Mutations in a nanobody designed against a DUF4224 protein

The target is a DUF4224 domain-containing protein from Thiomicrorhabdus sp., or possibly one domain of it.

Target sequence: MEGLISFALLKKWLGYENKAAVVRWLNDKGISYEIGRNGEPITTKEAINKRLLGEQADEQEFEFEM

Starting nanobody, numbered sequentially like the target: QVQLVESGGALVQPGGSLRLSCAASGFTLNNYVVRWYRQAPGKEREWVAGMIMVLNMSSYEDSVKGRFTISRDDARNTVYLQMNSLKPEDTAVYYCNVDRRRDYWGQGTQVTVSS

Backbone model:
Amino acid sequence: MEGLISFALLKKWLGYENKAAVVRWLNDKGISYEIGRNGEPITTKEAINKRLLGEQADEQEFEFEM
Amino acid sequence: QVQLVESGGALVQPGGSLRLSCAASGFTLNNYVVRWYRQAPGKEREWVAGMIMVLNMSSYEDSVKGRFTISRDDARNTVYLQMNSLKPEDTAVYYCNVDRRRDYWGQGTQVTVSS
Repeated sequence: MEGLISFALLKKWLGYENKAAVVRWLNDKGISYEIGRNGEPITTKEAINKRLLGEQADEQEFEFEM
Repeated sequence: QVQLVESGGALVQPGGSLRLSCAASGFTLNNYVVRWYRQAPGKEREWVAGMIMVLNMSSYEDSVKGRFTISRDDARNTVYLQMNSLKPEDTAVYYCNVDRRRDYWGQGTQVTVSS
């Protein structure tokens, strides 16, 4: 699959200990992901690149969150 | 303590080259996203280029593609921005930003491209 990024890699990279922390990080960064059959998040190199690199990487919109 | 220091900014003639450095201490860059930004006088800070170190993936803003290249030296805990074919429009303070769980900024280095 085109550049899948596993929960195990995300955990090792980010230094988090559990799924909830990794998912929160993905949400905070706005990175798209799927939840696999085992409840583990999976994403792609493309999804990560789109949010962490690019002209919109630091673009801010002022929003109220509930 | 975490520290992030840019260097290499200078005055150069159009068409010249410079290499900027972003050196880190207190943490290892190879687990970070490293970004270069620049801010010209009277303008908003803009993204220039970046590298997701753990994935070895780089991207560039359109106006610098083919002229600027990010590289890394993990032994020196440093990321570089090689800037070739410099134009007066590249004049700005260049900032290094690093990110993983939270981000950090350097103080910037001045690049001036002028005859």

All structures and binding changes described here are computational predictions, not experimental observations.

Trial 1 introduces Arg35Lys and Val54Leu into the starting binder, the current lead. Arg35, in CDR1, hydrogen-bonds to the backbone of target Leu52, and Val54, in CDR2, rests against target Trp13. Relative to the current lead, the pair is predicted to make the nanobody a much poorer binder. The variant cannot be placed reliably on the target. The shorter lysine may miss the backbone, or leucine may fit badly against Trp13, but the effects cannot be separated.

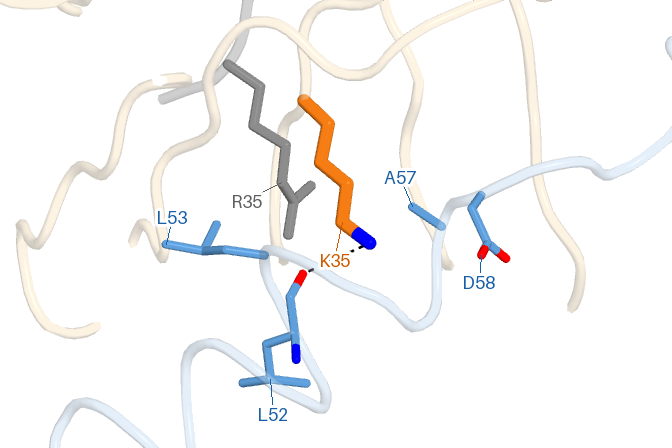
Arg35Lys near target Leu52 and Leu53, with the old side chain in gray, the new one in orange and target residues in blue. These views use one predicted model apiece and draw its polar contacts as dashes; the text follows the consensus of the predictions, so the two can differ.

Trial 2 makes Val54Thr alone, exchanging a methyl for a hydroxyl on the binder side chain that touches target Trp13. If the binder undergoes this mutation, its complex is predicted to form far less readily. No dependable binding geometry emerges, and the contacts do not explain why so small a change costs so much in this sequence.

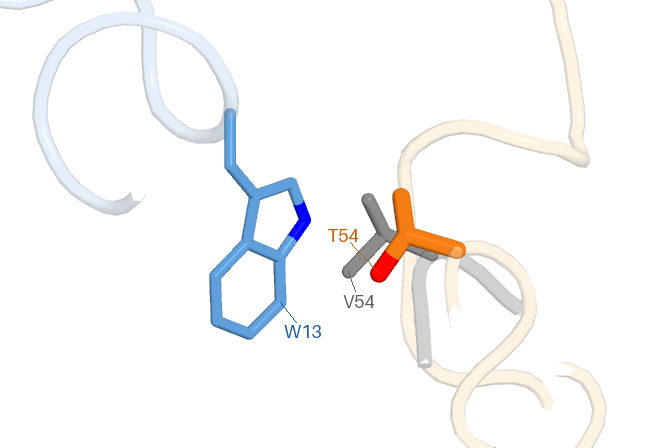
Val54Thr beside target Trp13, overlaid on the earlier design's pose.

Trial 3 tests Val33Met in CDR1, where the valine packs against target Leu52. In terms of predicted binding, this is a large step backward from the current lead. The methionine's contacts are uncertain, but its longer side chain may not fit a space suited to compact valine.

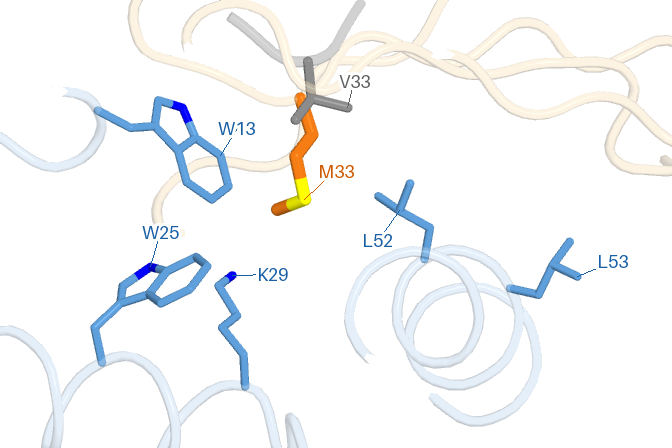
Val33Met with target Trp13, Trp25, Lys29, Leu52 and Leu53.

Trial 4 combines Asn31Tyr in CDR1 with Ser59Arg in CDR2. Binder Asn31 makes a backbone hydrogen bond to target Trp13, while Ser59 hydrogen-bonds to target Asn49 and touches Leu53. Taken together, the mutations appear to disfavor binding in the model. The variant's position on the target is unresolved. Both replacements add bulk and could crowd the interface, though neither can be singled out.

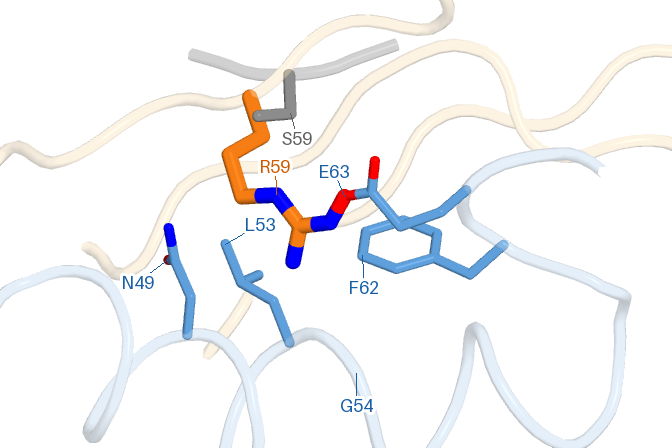
Ser59Arg near target Asn49, Leu53 and Gly54.

Trial 5 introduces Gly50Val at a CDR2 position that only grazes target Leu53. For this variant, we would expect binding to be much weaker than the current lead's. No trustworthy complex is obtained. The faint contact may conceal a tight space in which a side chain obstructs the target or neighboring binder residues.

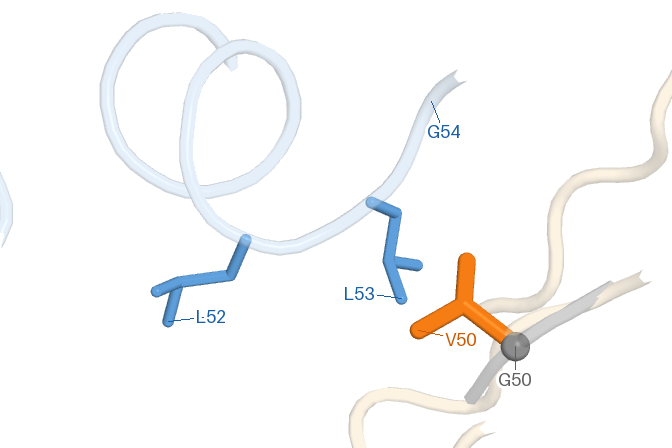
Gly50Val near target Leu52, Leu53 and Gly54, overlaid on the earlier pose.

Trial 6 makes Arg100Gly in CDR3. The arginine lies against target Leu14 and hydrogen-bonds to the backbones of Trp13 and Leu14, while its own backbone bonds to target Trp25. Between variant and current lead, the predicted binding advantage goes to the lead by a wide margin. The new arrangement is uncertain. Glycine offers no side chain to cover Leu14, and its flexibility may loosen the loop that meets Trp25.

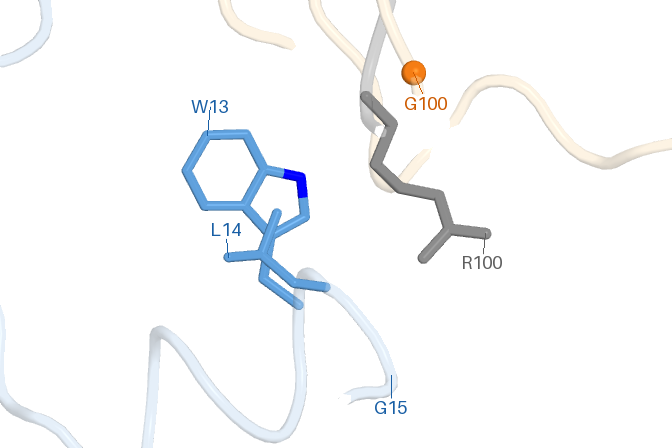
Arg100Gly near target Trp13, Leu14 and Gly15, overlaid on the earlier pose.

Trial 7 tests Leu55Trp in CDR2, where the leucine contacts target Ile48. Relative to the current lead, the mutation is predicted to make the nanobody a better binder. Trp55 keeps the Ile48 contact and also reaches target Ile5, Trp13 and Lys45, although binder Ile52 loses touch with Trp13. The broad indole ring probably covers nonpolar surface that leucine leaves exposed. This variant becomes the current lead.

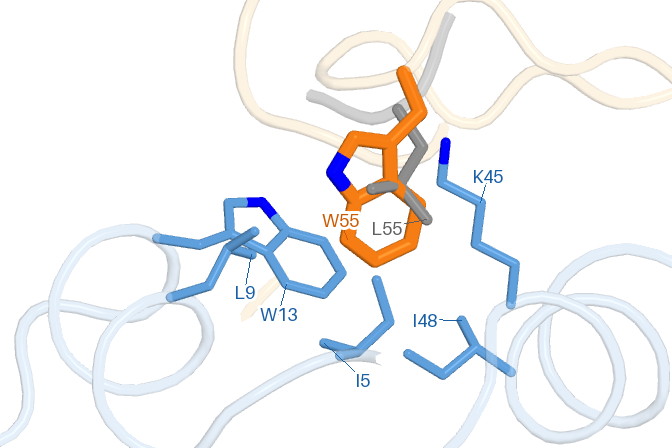
Leu55Trp among target Ile5, Leu9, Trp13, Lys45 and Ile48.

Trial 8 follows with Trp55Tyr, changing the binder ring that spans target Ile5, Trp13, Lys45 and Ile48. With this mutation, the complex is expected to form far less readily. The model cannot settle on a placement for the variant. Aromatic character is evidently not sufficient, and tyrosine may fit poorly or push its hydroxyl into nonpolar surroundings.

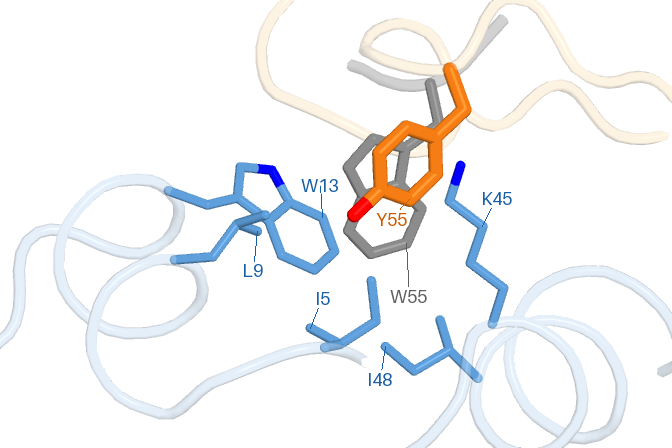
Trp55Tyr among target Ile5, Trp13, Lys45 and Ile48, overlaid on the earlier pose.

Trial 9 introduces Met57Gln in CDR2, where the methionine now sits against target Asn49 and Leu53. In terms of predicted binding, this is an improvement over the current lead. Gln57 touches the same residues, so its contacts do not account for the gain. An amide of similar length may simply suit the polar surroundings of Asn49 better. The mutation joins Trp55 in the current lead.

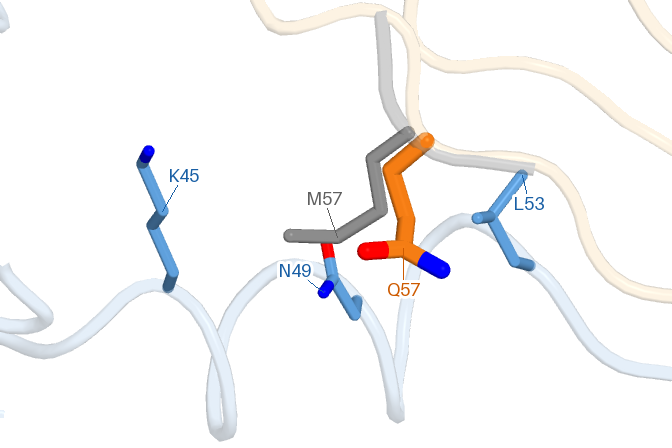
Met57Gln with target Lys45, Asn49 and Leu53.

Trial 10 pairs Arg35Phe with Gly50Trp. Binder Arg35 supplies the hydrogen bond to the backbone of target Leu52, and Gly50 lies at the margin of target Leu53. Taken together, the mutations appear to strongly disfavor binding in the model. No credible bound structure results. Phenylalanine cannot donate that bond and tryptophan may lack room, so either could be responsible.

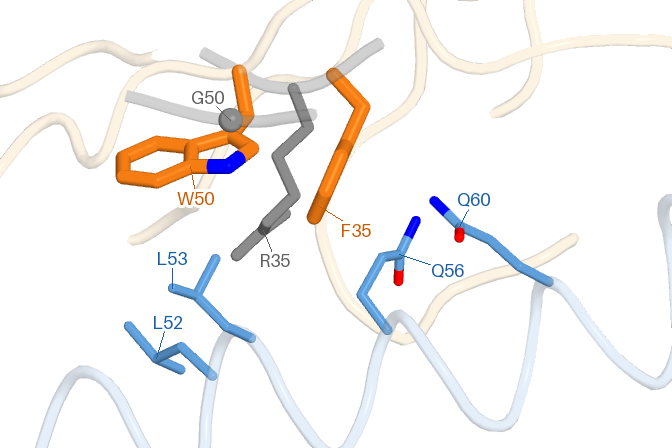
Arg35Phe and Gly50Trp near target Leu52, Leu53, Gln56 and Gln60.

Trial 11 makes Gly50Met, again at the binder glycine that brushes target Leu53. For this variant, we would expect binding to be far weaker than the current lead's. Its placement is unreliable. Flexible, unbranched methionine fares poorly just as branched valine does, suggesting that the difficulty is added volume rather than a particular shape.

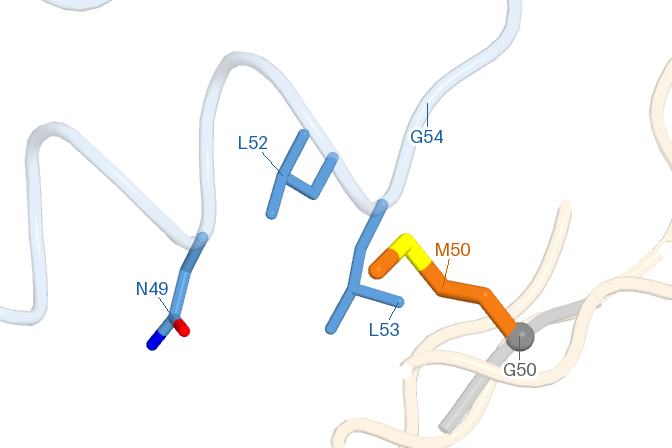
Gly50Met near target Asn49, Leu52, Leu53 and Gly54, overlaid on the earlier pose.

Trial 12 tests Arg35Ile, replacing the binder's hydrogen-bond donor to the backbone of target Leu52. Set against the current lead for predicted binding, the variant is at a large disadvantage. Its contacts cannot be assigned with confidence. Because this mutation stands alone, it shows that position 35 matters, probably through a reach and polar tip that isoleucine lacks.

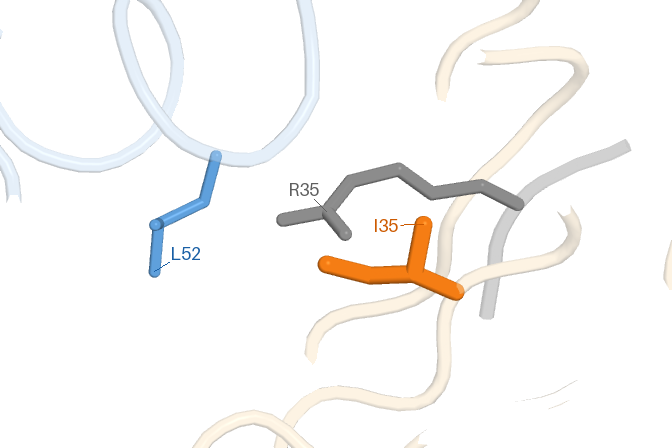
Arg35Ile beside target Leu52.

Trial 13 introduces Asp99Pro in CDR3, where the aspartate forms a salt bridge with target Lys29. Relative to the current lead, the mutation is predicted to make the nanobody a much poorer binder. The complex is poorly defined. Proline removes the negative charge and constrains the backbone, so lost charge pairing, a distorted loop or both may contribute.

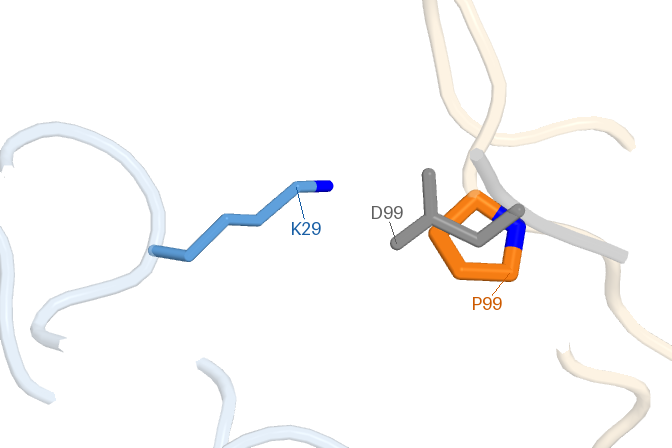
Asp99Pro beside target Lys29, overlaid on the earlier pose.

Trial 14 combines Met51Ile and Trp55Glu in CDR2. Binder Met51 makes only glancing contact with target Leu53. Trp55 lies against target Ile5, Trp13, Lys45 and Ile48, and in this lead also hydrogen-bonds to Asn49. If the binder undergoes both mutations, its complex is predicted to form far less readily. No reliable geometry is found. Placing a carboxylate on a largely nonpolar patch is a plausible cause, even with Lys45 nearby, but Met51Ile may also contribute.

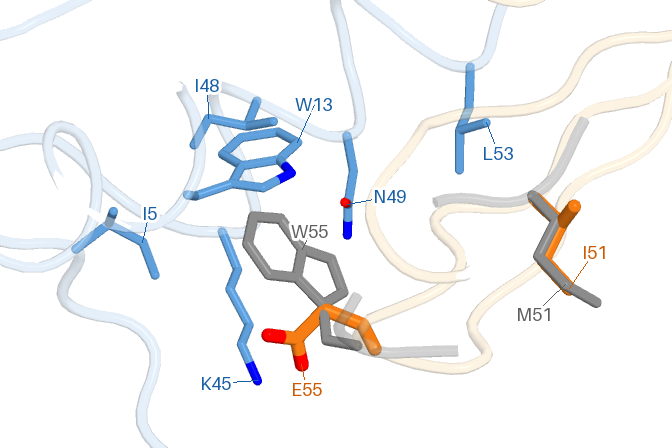
Trp55Glu and Met51Ile with target Trp13, Lys45, Ile48, Asn49 and Leu53, overlaid on the earlier pose.

Trial 15 pairs Val54Thr with Arg100Leu. Binder Val54 rests on target Trp13. Arg100 contacts target Leu14, bonds to the backbones of Trp13 and Leu14, and uses its own backbone to bond to Trp25. In terms of predicted binding, the pair is an improvement over the current lead, and both mutations are carried forward. Thr54 still packs against Trp13 and adds a hydrogen bond to it. Leu100 gives up the bonds to the target backbone but packs against both Trp13 and Leu14 and keeps the Trp25 bond, so nonpolar coverage may compensate. Neither mutation can be credited alone. Since Val54Thr fares badly in the starting sequence, its effect probably depends on Leu100, Trp55 or Gln57.

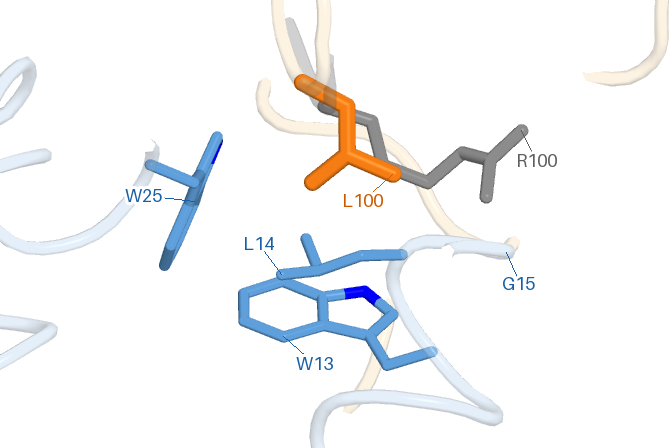
Arg100Leu with target Trp13, Leu14, Gly15 and Trp25.

Trial 16 makes Trp55Gln. The binder tryptophan now contacts target Trp13, Lys45 and Ile48 and hydrogen-bonds to Asn49. Taken on its own, the mutation appears to strongly disfavor binding in the model. The bound arrangement is left in doubt. Glutamine could in principle form a hydrogen bond, but it probably cannot replace the indole's broad nonpolar face.

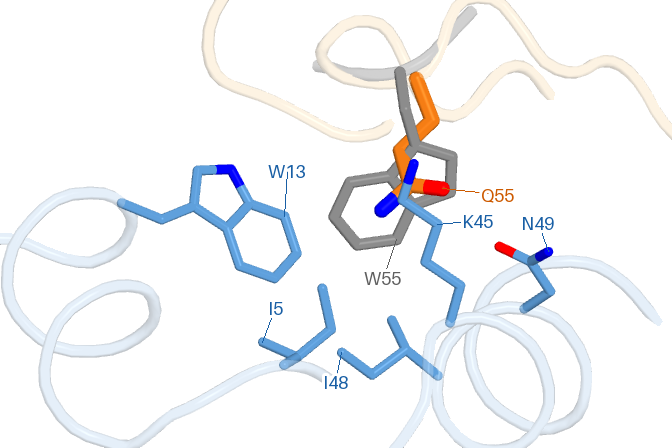
Trp55Gln among target Trp13, Lys45, Ile48 and Asn49, overlaid on the earlier pose.

Trial 17 combines Arg35Asn with Ile52Ala. Binder Arg35 bonds to the backbone of target Leu52, and binder Ile52 nestles among target Ile48, Asn49, Leu52 and Leu53. For this variant, we would expect binding to be much weaker than the current lead's. The model offers no convincing complex. Asparagine may be too short to reach the backbone and alanine may leave a cavity, but their contributions are not separated.

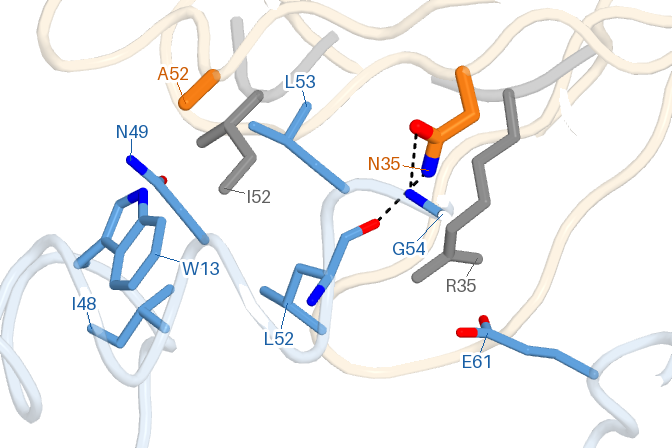
Ile52Ala and Arg35Asn with target Ile48, Asn49, Leu52 and Leu53.

The best design overall is that of trial 15, carrying Val54Thr, Leu55Trp, Met57Gln and Arg100Leu. It is predicted to bind far better than the starting nanobody, and its interface is modelled with confidence.

Final sequence: QVQLVESGGALVQPGGSLRLSCAASGFTLNNYVVRWYRQAPGKEREWVAGMIMTWNQSSYEDSVKGRFTISRDDARNTVYLQMNSLKPEDTAVYYCNVDLRRDYWGQGTQVTVSS

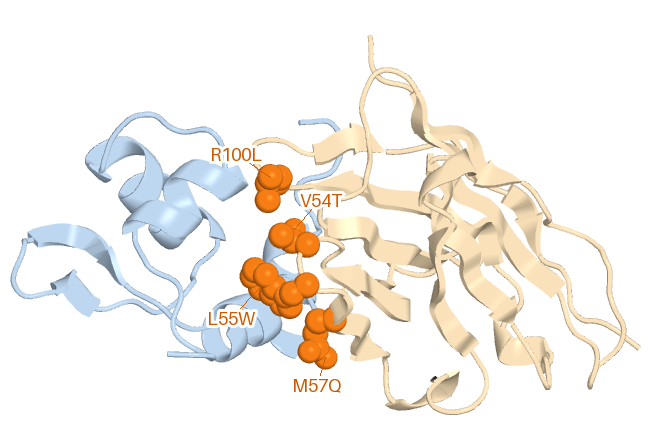
The final complex, with the target in pale blue, the binder in pale orange and side chains that differ from the start as orange spheres.

The predictions favor a binder that covers the target's nonpolar helical surface at Trp13, Leu14, Ile48 and Leu52, together with the adjoining loop residue Leu53. On the binder, this means tryptophan at 55, compact valine at 33 and isoleucine at 52, with leucine at 100 and threonine at 54 supported only as a pair. Glutamine is preferred to methionine at 57, beside target Asn49. The favored polar anchors are binder Arg35 to the backbone of target Leu52, Asp99 to Lys29, and the backbones of positions 31 and 100 to Trp13 and Trp25, respectively. Binder Trp47 and Ser59 also contact target Leu53, and Arg101 contacts Tyr16, though none is tested alone.

The predictions argue against replacing binder Arg35, adding bulk at Gly50 or Val33, putting proline at 99 or glycine at 100, and exchanging Trp55 for tyrosine or a polar side chain. They also favor judging position 54 together with the rest of the interface, since the same threonine appears in both a much poorer variant and the best one.